# Redesigning a minibinder for a Roadblock/LC7 protein

A methionine lay on a helix in the middle of this binding site, its flexible, oily side chain surrounded by other nonpolar residues, with charged ones toward the edges. The target was a Roadblock/LC7 family protein from Chloroflexota, possibly one domain of it. All structures and binding outcomes here came from computation, not experiment.

Target sequence: MRRIVEDLIRVDGVIGSLLVGKDGLVVASTLLDEEDAEILGAMSAAVFGEIDKATRRLGVGHLVDSIIDAKDGSILLLEAKELILVVITQRTVNLGLVKMEMRRAAKRISEAVPI

Starting binder: NQVKELYESRAKAVGAMAGLLGTKRAREIKEQYKKEAKEVMDLYDAGKLNDREAIIELTKVFIKNATNLFDVFFKHMS

Predicted starting complex, target first:
Amino acid sequence: MRRIVEDLIRVDGVIGSLLVGKDGLVVASTLLDEEDAEILGAMSAAVFGEIDKATRRLGVGHLVDSIIDAKDGSILLLEAKELILVVITQRTVNLGLVKMEMRRAAKRISEAVPI
Amino acid sequence: NQVKELYESRAKAVGAMAGLLGTKRAREIKEQYKKEAKEVMDLYDAGKLNDREAIIELTKVFIKNATNLFDVFFKHMS
Repeated sequence: MRRIVEDLIRVDGVIGSLLVGKDGLVVASTLLDEEDAEILGAMSAAVFGEIDKATRRLGVGHLVDSIIDAKDGSILLLEAKELILVVITQRTVNLGLVKMEMRRAAKRISEAVPI
Repeated sequence: NQVKELYESRAKAVGAMAGLLGTKRAREIKEQYKKEAKEVMDLYDAGKLNDREAIIELTKVFIKNATNLFDVFFKHMS
């Protein structure tokens, strides 16, 4: 788990990566500040969950991914089985490359998580 | 009622996020969210929005204000 999220920070423009449960519990983090990891994890899980409720109730299915484009950077959220992979990036980043690498990481996570 | 469930769960989620951030700006965003979400609920309760329209409008309000809360997080981290 940790190696998978650590490999993501090697992607140009990625400033952090996090693996979080849908309940907001942080499973793995590359953030140095534990409080930042807990805040980001809880916020990411809450936002993912609330949007997923909307997509399900609107009849378009469960949420797979989302991009939140904030003033100082972007947050990318991707489902990996029962977990959420979270990546934060600089504003100037190749989003296509980041998404591609996140999908590779999500596959690795899904293969490593016993259900 | 699905609309009222979303309204309540998102108010709780926005409140929790703003509380974690703990800044004046986060509290301002929480209050702005509460105002905007109530405006949608007033239209829904008046019958001016159907269930699907209300879900869409509540979700737009939520995403806008959640984005602003993430901006606060980025400033905290940097």

The 78-residue binder laid its first and third helices across the target's helix around Met43 and the neighboring strands. Each candidate was made from the best design so far, the parent, and compared with it. Changes always refer to the binder.

## Candidate 1: Lys75Asp

Lys75Asp, in the third helix, left predicted binding about the same. The lysine had been close to the target's Lys71, and the aspartate lay close to the target's Asp72. Reversing the charge apparently exchanged one repulsion for another, and the parent stayed.

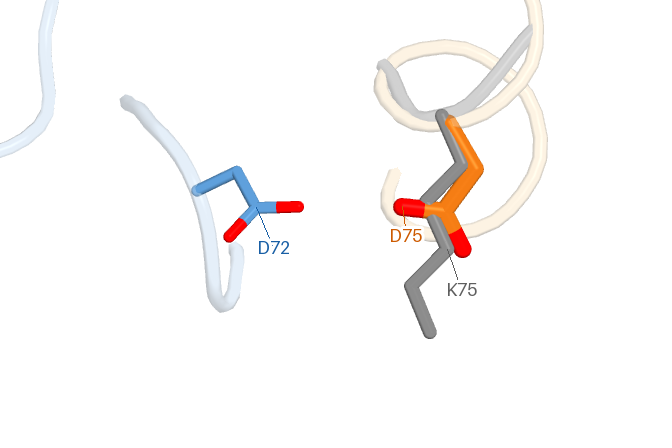
Lys75Asp beside the target's Asp72, with the old side chain gray, the new one orange and target residues blue. These views use one predicted model apiece and draw its polar contacts as dashes; only those that persist from model to model count as bonds in the text.

## Candidate 2: Leu21Glu and Phe73Gly

With Leu21Glu and Phe73Gly, the modelled interface deteriorated sharply. In the parent, Leu21 of the first helix rested on the target's Met43, while Phe73 of the third covered the target's Asp36, Ile39 and Leu40. The candidate could not be placed reliably and was dropped. A charge against nonpolar surface and the removal of a ring could each have contributed.

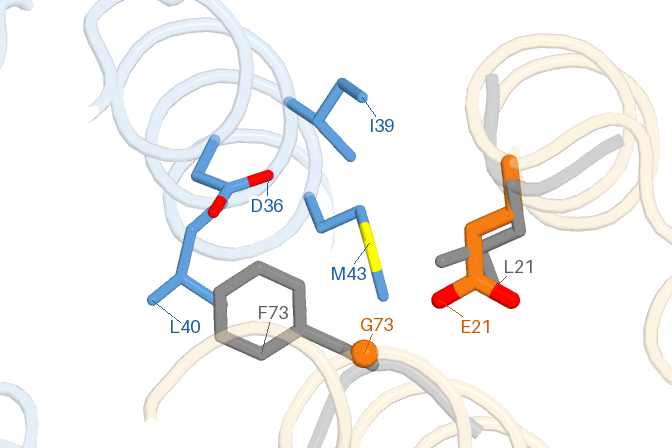
Leu21Glu and Phe73Gly with the target's Asp36, Ile39, Leu40 and Met43.

## Candidate 3: Gln2Trp and Met17Ile

Gln2Trp and Met17Ile, both in the first helix, gave a design predicted to bind worse. Tryptophan still lay against the target's Arg57 but lacked the backbone hydrogen bond Gln2 had made, and the binder's Glu5 and Leu6 lost hold of that arginine. The shorter, branched isoleucine kept the target's Met43 but no longer reached Val47. A new contact between binder Leu21 and target Ile39 evidently did not compensate, and neither change was kept.

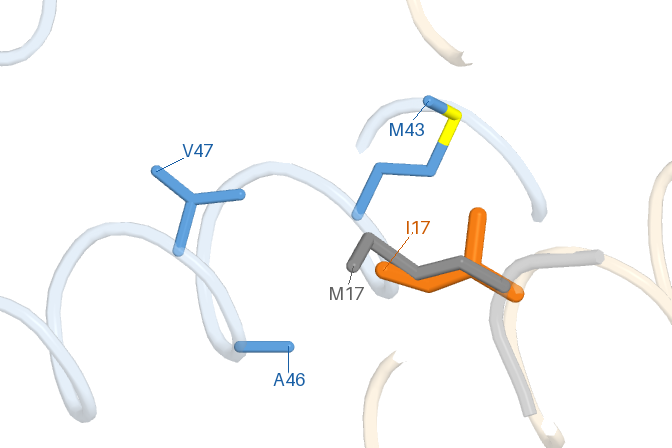
Met17Ile with the target's Met43, Ala46 and Val47.

## Candidate 4: Ser9His

Ser9His made little difference to the modelled interaction. Serine in the first helix had hydrogen-bonded to the target's Glu50, and histidine reached Lys53 as well. The extra bond may have done little more than replace one to water, so serine remained.

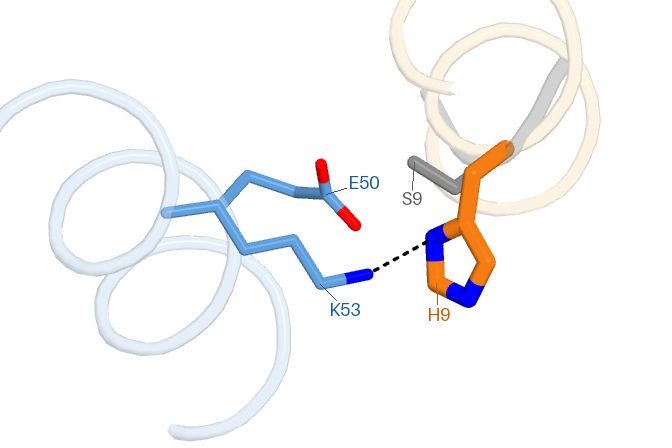
Ser9His with the target's Glu50 and Lys53.

## Candidate 5: Glu5Asp

After Glu5Asp, the design was about as likely to bind, by the model. Glutamate in the first helix had formed a salt bridge with the target's Arg57, which the shorter aspartate only grazed. That bridge therefore seemed to contribute little. The parent was retained.

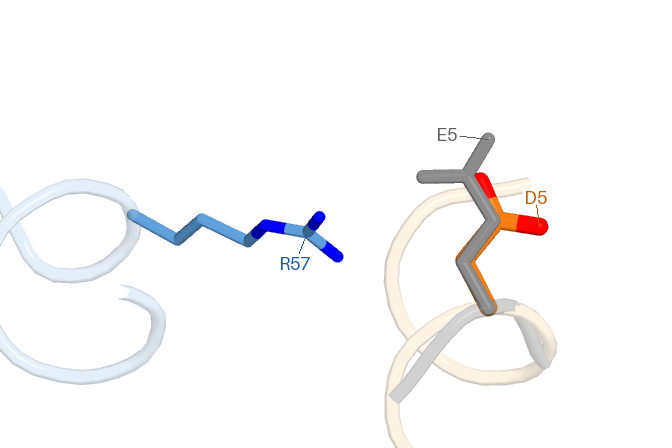
Glu5Asp beside the target's Arg57.

## Candidate 6: Arg52Lys and Ile55Phe

Predicted binding was much weaker with Arg52Lys and Ile55Phe, early in the third helix. Arginine had lain against the target's Leu58 and hydrogen-bonded to its backbone, whereas lysine scarcely met it. Phenylalanine kept isoleucine's contacts with the target's Ala54 and Leu58 and added Arg57, but binder Ile56 came off Leu58, and binder Thr59 off Ala54. The ring may have propped the helices apart, or the lost hydrogen bond may have loosened them. Both changes were discarded.

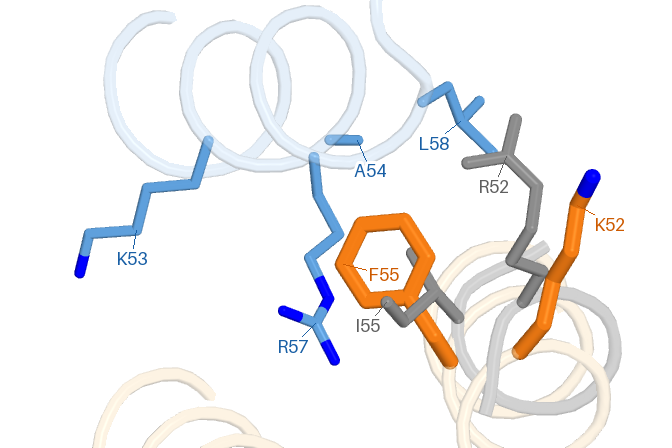
Arg52Lys and Ile55Phe with the target's Lys53, Ala54, Arg57 and Leu58.

## Candidate 7: Lys34Val and Thr67Pro

The modelled interaction got weaker with Lys34Val and Thr67Pro. Position 34, in the second helix, made no lasting target contact before or after. Proline touched the target's Ile68 as threonine had, but the target's Ile51 passed from binder Ile63 to Phe62, and binder Ser9 gained a hydrogen bond to target Lys53. Proline lacks the amide hydrogen a helix needs and may have distorted the third helix, though valine could also have affected the fold. The parent stood.

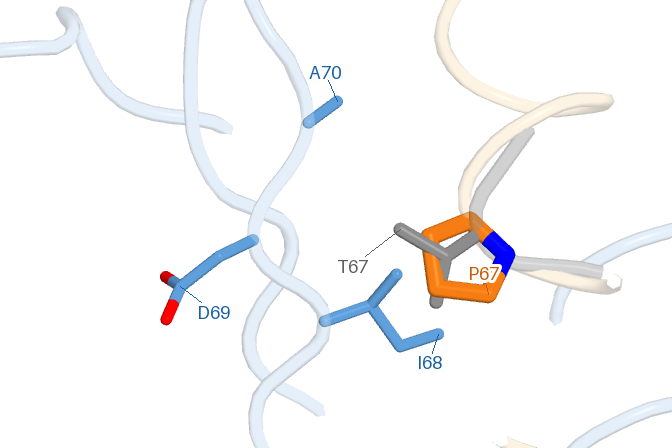
Thr67Pro with the target's Ile68, Asp69 and Ala70.

## Candidate 8: His76Arg

His76Arg, near the end of the third helix, improved the modelled interface. Histidine had hydrogen-bonded to the target's Asp36. Arginine formed salt bridges with both Glu35 and Asp36 and lay against Glu35 and Ile39. Its length and positive charge appeared well suited to an acidic patch bordering nonpolar surface. This candidate became the parent.

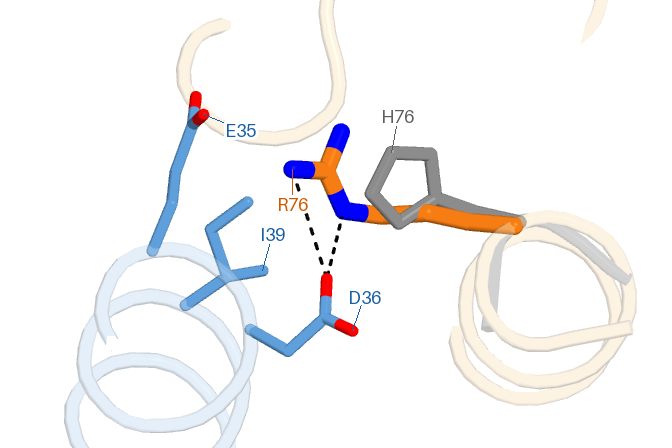
His76Arg with the target's Glu35, Asp36 and Ile39.

## Candidate 9: Phe70Asn and Phe73Met

Phe70Asn with Phe73Met made the design far less likely to bind, by the model. The parent's Phe70 had spanned the target's Leu40, Met43 and Val47 on the helix and Ile68 and Ile75 on the strands, with Phe73 a turn away. The model found no dependable arrangement for this candidate, which was set aside. A small polar amide seemed a poor fit for so oily a hollow, although the pair alone could not assign blame.

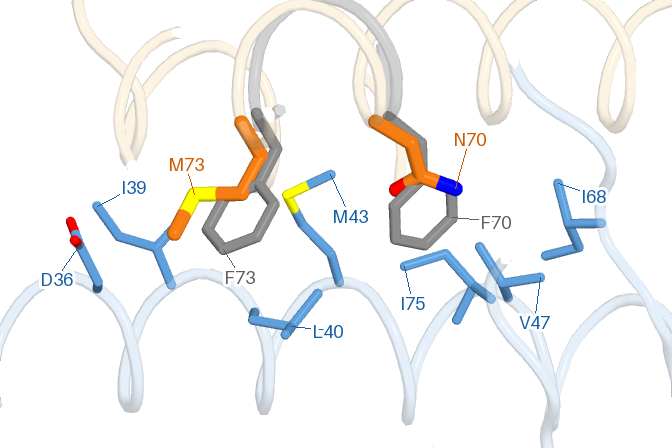
Phe70Asn and Phe73Met with the target's Asp36, Ile39, Leu40, Met43, Val47, Ile68 and Ile75.

## Candidate 10: Ala13Ser

Predicted binding held roughly level with Ala13Ser. Both small side chains only brushed the target's Ala46 and Glu50 from the first helix, so the hydroxyl apparently found nothing useful to do. Alanine stayed.

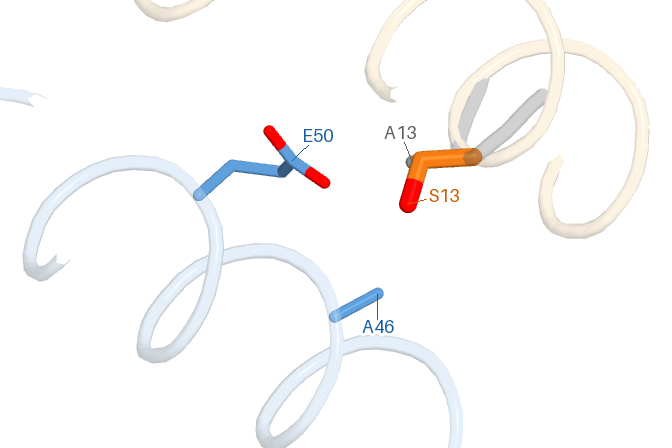
Ala13Ser with the target's Ala46 and Glu50.

## Candidate 11: Arg10Met and Thr67Ala

Arg10Met and Thr67Ala together made predicted binding stronger. Methionine gave up arginine's salt bridge with the target's Glu50 but still lay against it, with a backbone hydrogen bond. Alanine largely withdrew from the target's Ile68 and Ala70. Meanwhile, binder Leu6 moved from target Arg57 to Ala54, Ser9 bonded to target Lys53, and Ala13 settled onto Glu50. The first helix may have seated better, but neither change could be credited alone. Both went into the new parent.

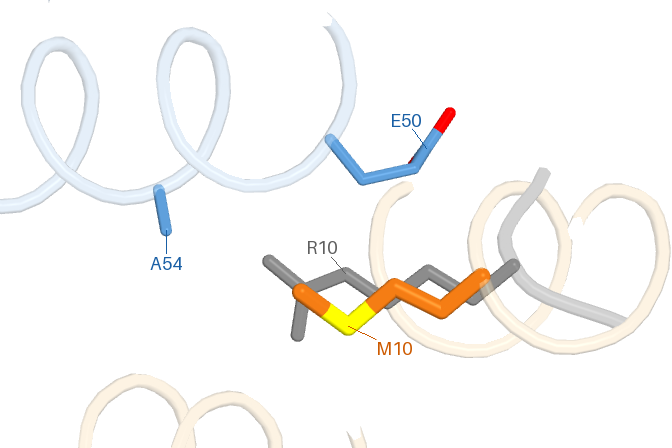
Arg10Met with the target's Glu50 and Ala54.

## Candidate 12: Asp71Tyr and Phe73Tyr

The modelled interface deteriorated with Asp71Tyr and Phe73Tyr in the third helix. Despite the nearby like charge, aspartate had hydrogen-bonded to the backbone of the target's loop residues Lys71 and Asp72; tyrosine merely leaned on them. Tyr73 kept phenylalanine's contacts, added the target's Met43 and bonded to the backbone of Asp36. The lost loop bonds were the likelier cost, and the pair was not adopted.

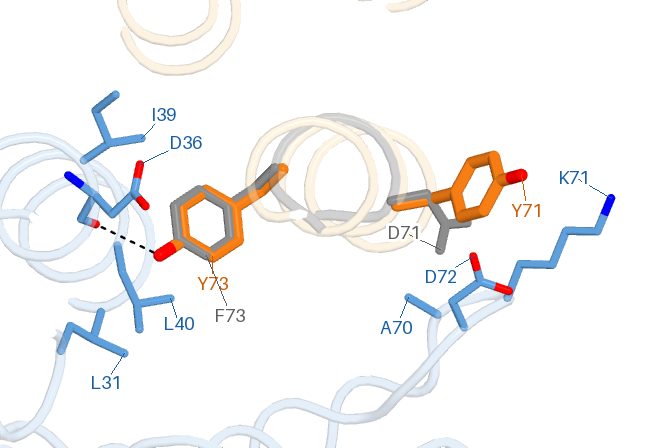
Asp71Tyr and Phe73Tyr with the target's Leu31, Asp36, Ile39, Leu40, Ala70, Lys71 and Asp72.

## Candidate 13: Phe73Tyr

Phe73Tyr alone left the modelled interaction essentially unchanged. Tyrosine again added the target's Met43 and the bond to Asp36's backbone, without evident benefit, so phenylalanine stayed. This pointed to Asp71Tyr as the source of the previous loss.

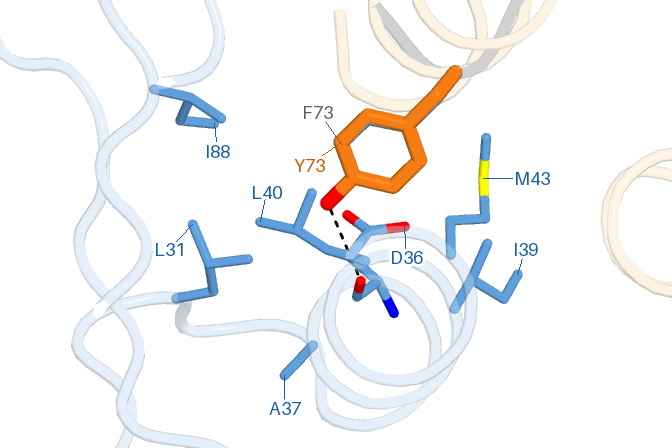
Phe73Tyr with the target's Leu31, Asp36, Ala37, Ile39, Leu40, Met43 and Ile88.

## Candidate 14: Asp45Glu and Ile63Leu

With Asp45Glu and Ile63Leu, the design was predicted to bind about equally well. Neither acid at position 45, in the second helix, engaged the target consistently. Leucine took over isoleucine's contact with the target's Ile51, although binder Phe62 lost its own. These conservative changes seemed tolerated but were not carried forward.

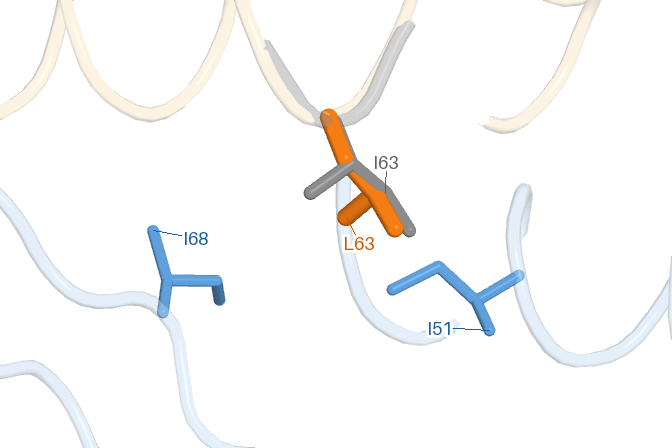
Ile63Leu with the target's Ile51 and Ile68.

## Candidate 15: Phe73Met

Phe73Met alone barely altered predicted binding. Methionine covered the same target residues as the ring and added Met43, while binder Met77 gained the target's Leu31 and Asp36. Nonpolar bulk thus seemed sufficient here, which implicated Phe70Asn in candidate 9, although that had an earlier parent. Phenylalanine was kept.

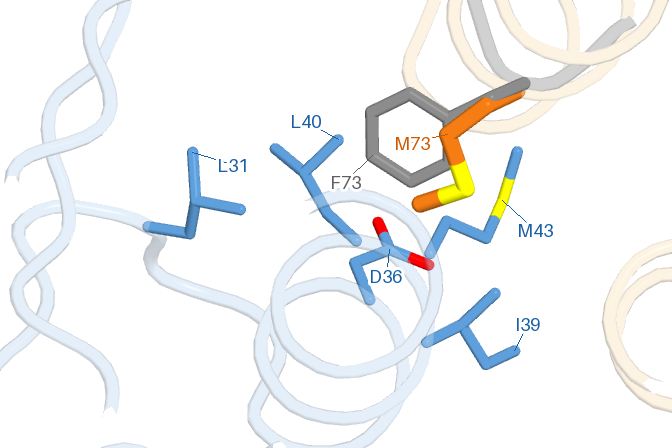
Phe73Met with the target's Leu31, Asp36, Ile39, Leu40 and Met43.

## Candidate 16: Met17Gln and Phe73Gly

Met17Gln combined with Phe73Gly was predicted to bind worse. The polar glutamine held the target's Met43 but lost methionine's contacts with Ala46 and Val47. Glycine left only a faint touch on the target's Leu40, and binder Met77 shifted there from target Ile88. Both changes stripped nonpolar packing, so either could have been responsible. The parent remained.

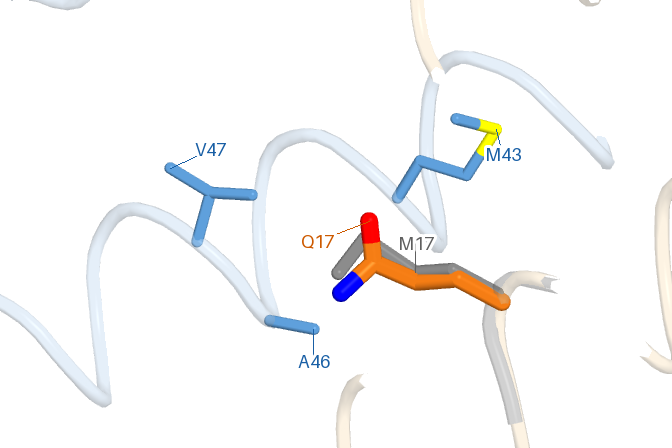
Met17Gln with the target's Met43, Ala46 and Val47.

## The final design

The best design was candidate 11, carrying Arg10Met, Thr67Ala and His76Arg. It was predicted to bind far better than the start, with a confidently modelled interface.

Final binder: NQVKELYESMAKAVGAMAGLLGTKRAREIKEQYKKEAKEVMDLYDAGKLNDREAIIELTKVFIKNAANLFDVFFKRMS

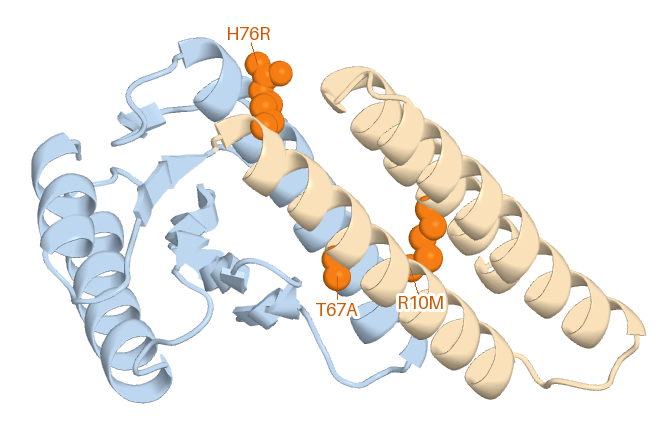
The final complex, with the target pale blue, the binder pale orange and side chains that differ from the start as orange spheres.

## What the target wants

The predictions favored a nonpolar center. Binder Phe70 sat between the target's helix and strands, beside the untested Phe74, while Met17 and Leu21 covered the target's Met43. Binder position 73 appeared to need bulk, with phenylalanine, tyrosine and methionine all serving, and position 63 accepted isoleucine or leucine.

At the edges, the clearest preference was for binder Arg76 against the target's Glu35 and Asp36. The model also favored keeping binder Asp71 on the target's loop backbone, keeping Arg52 and Ile55 together at the target's Leu58, and pairing binder Met10 with Ala67. The changes tried at binder positions 5, 9, 13 and 75 mattered little.

The predictions argued against polar side chains at binder positions 17, 21 and 70, glycine at 73, proline at 67, and large rings at 2, 55 and 71. Each was tried only alongside another change, so those warnings remain inferences.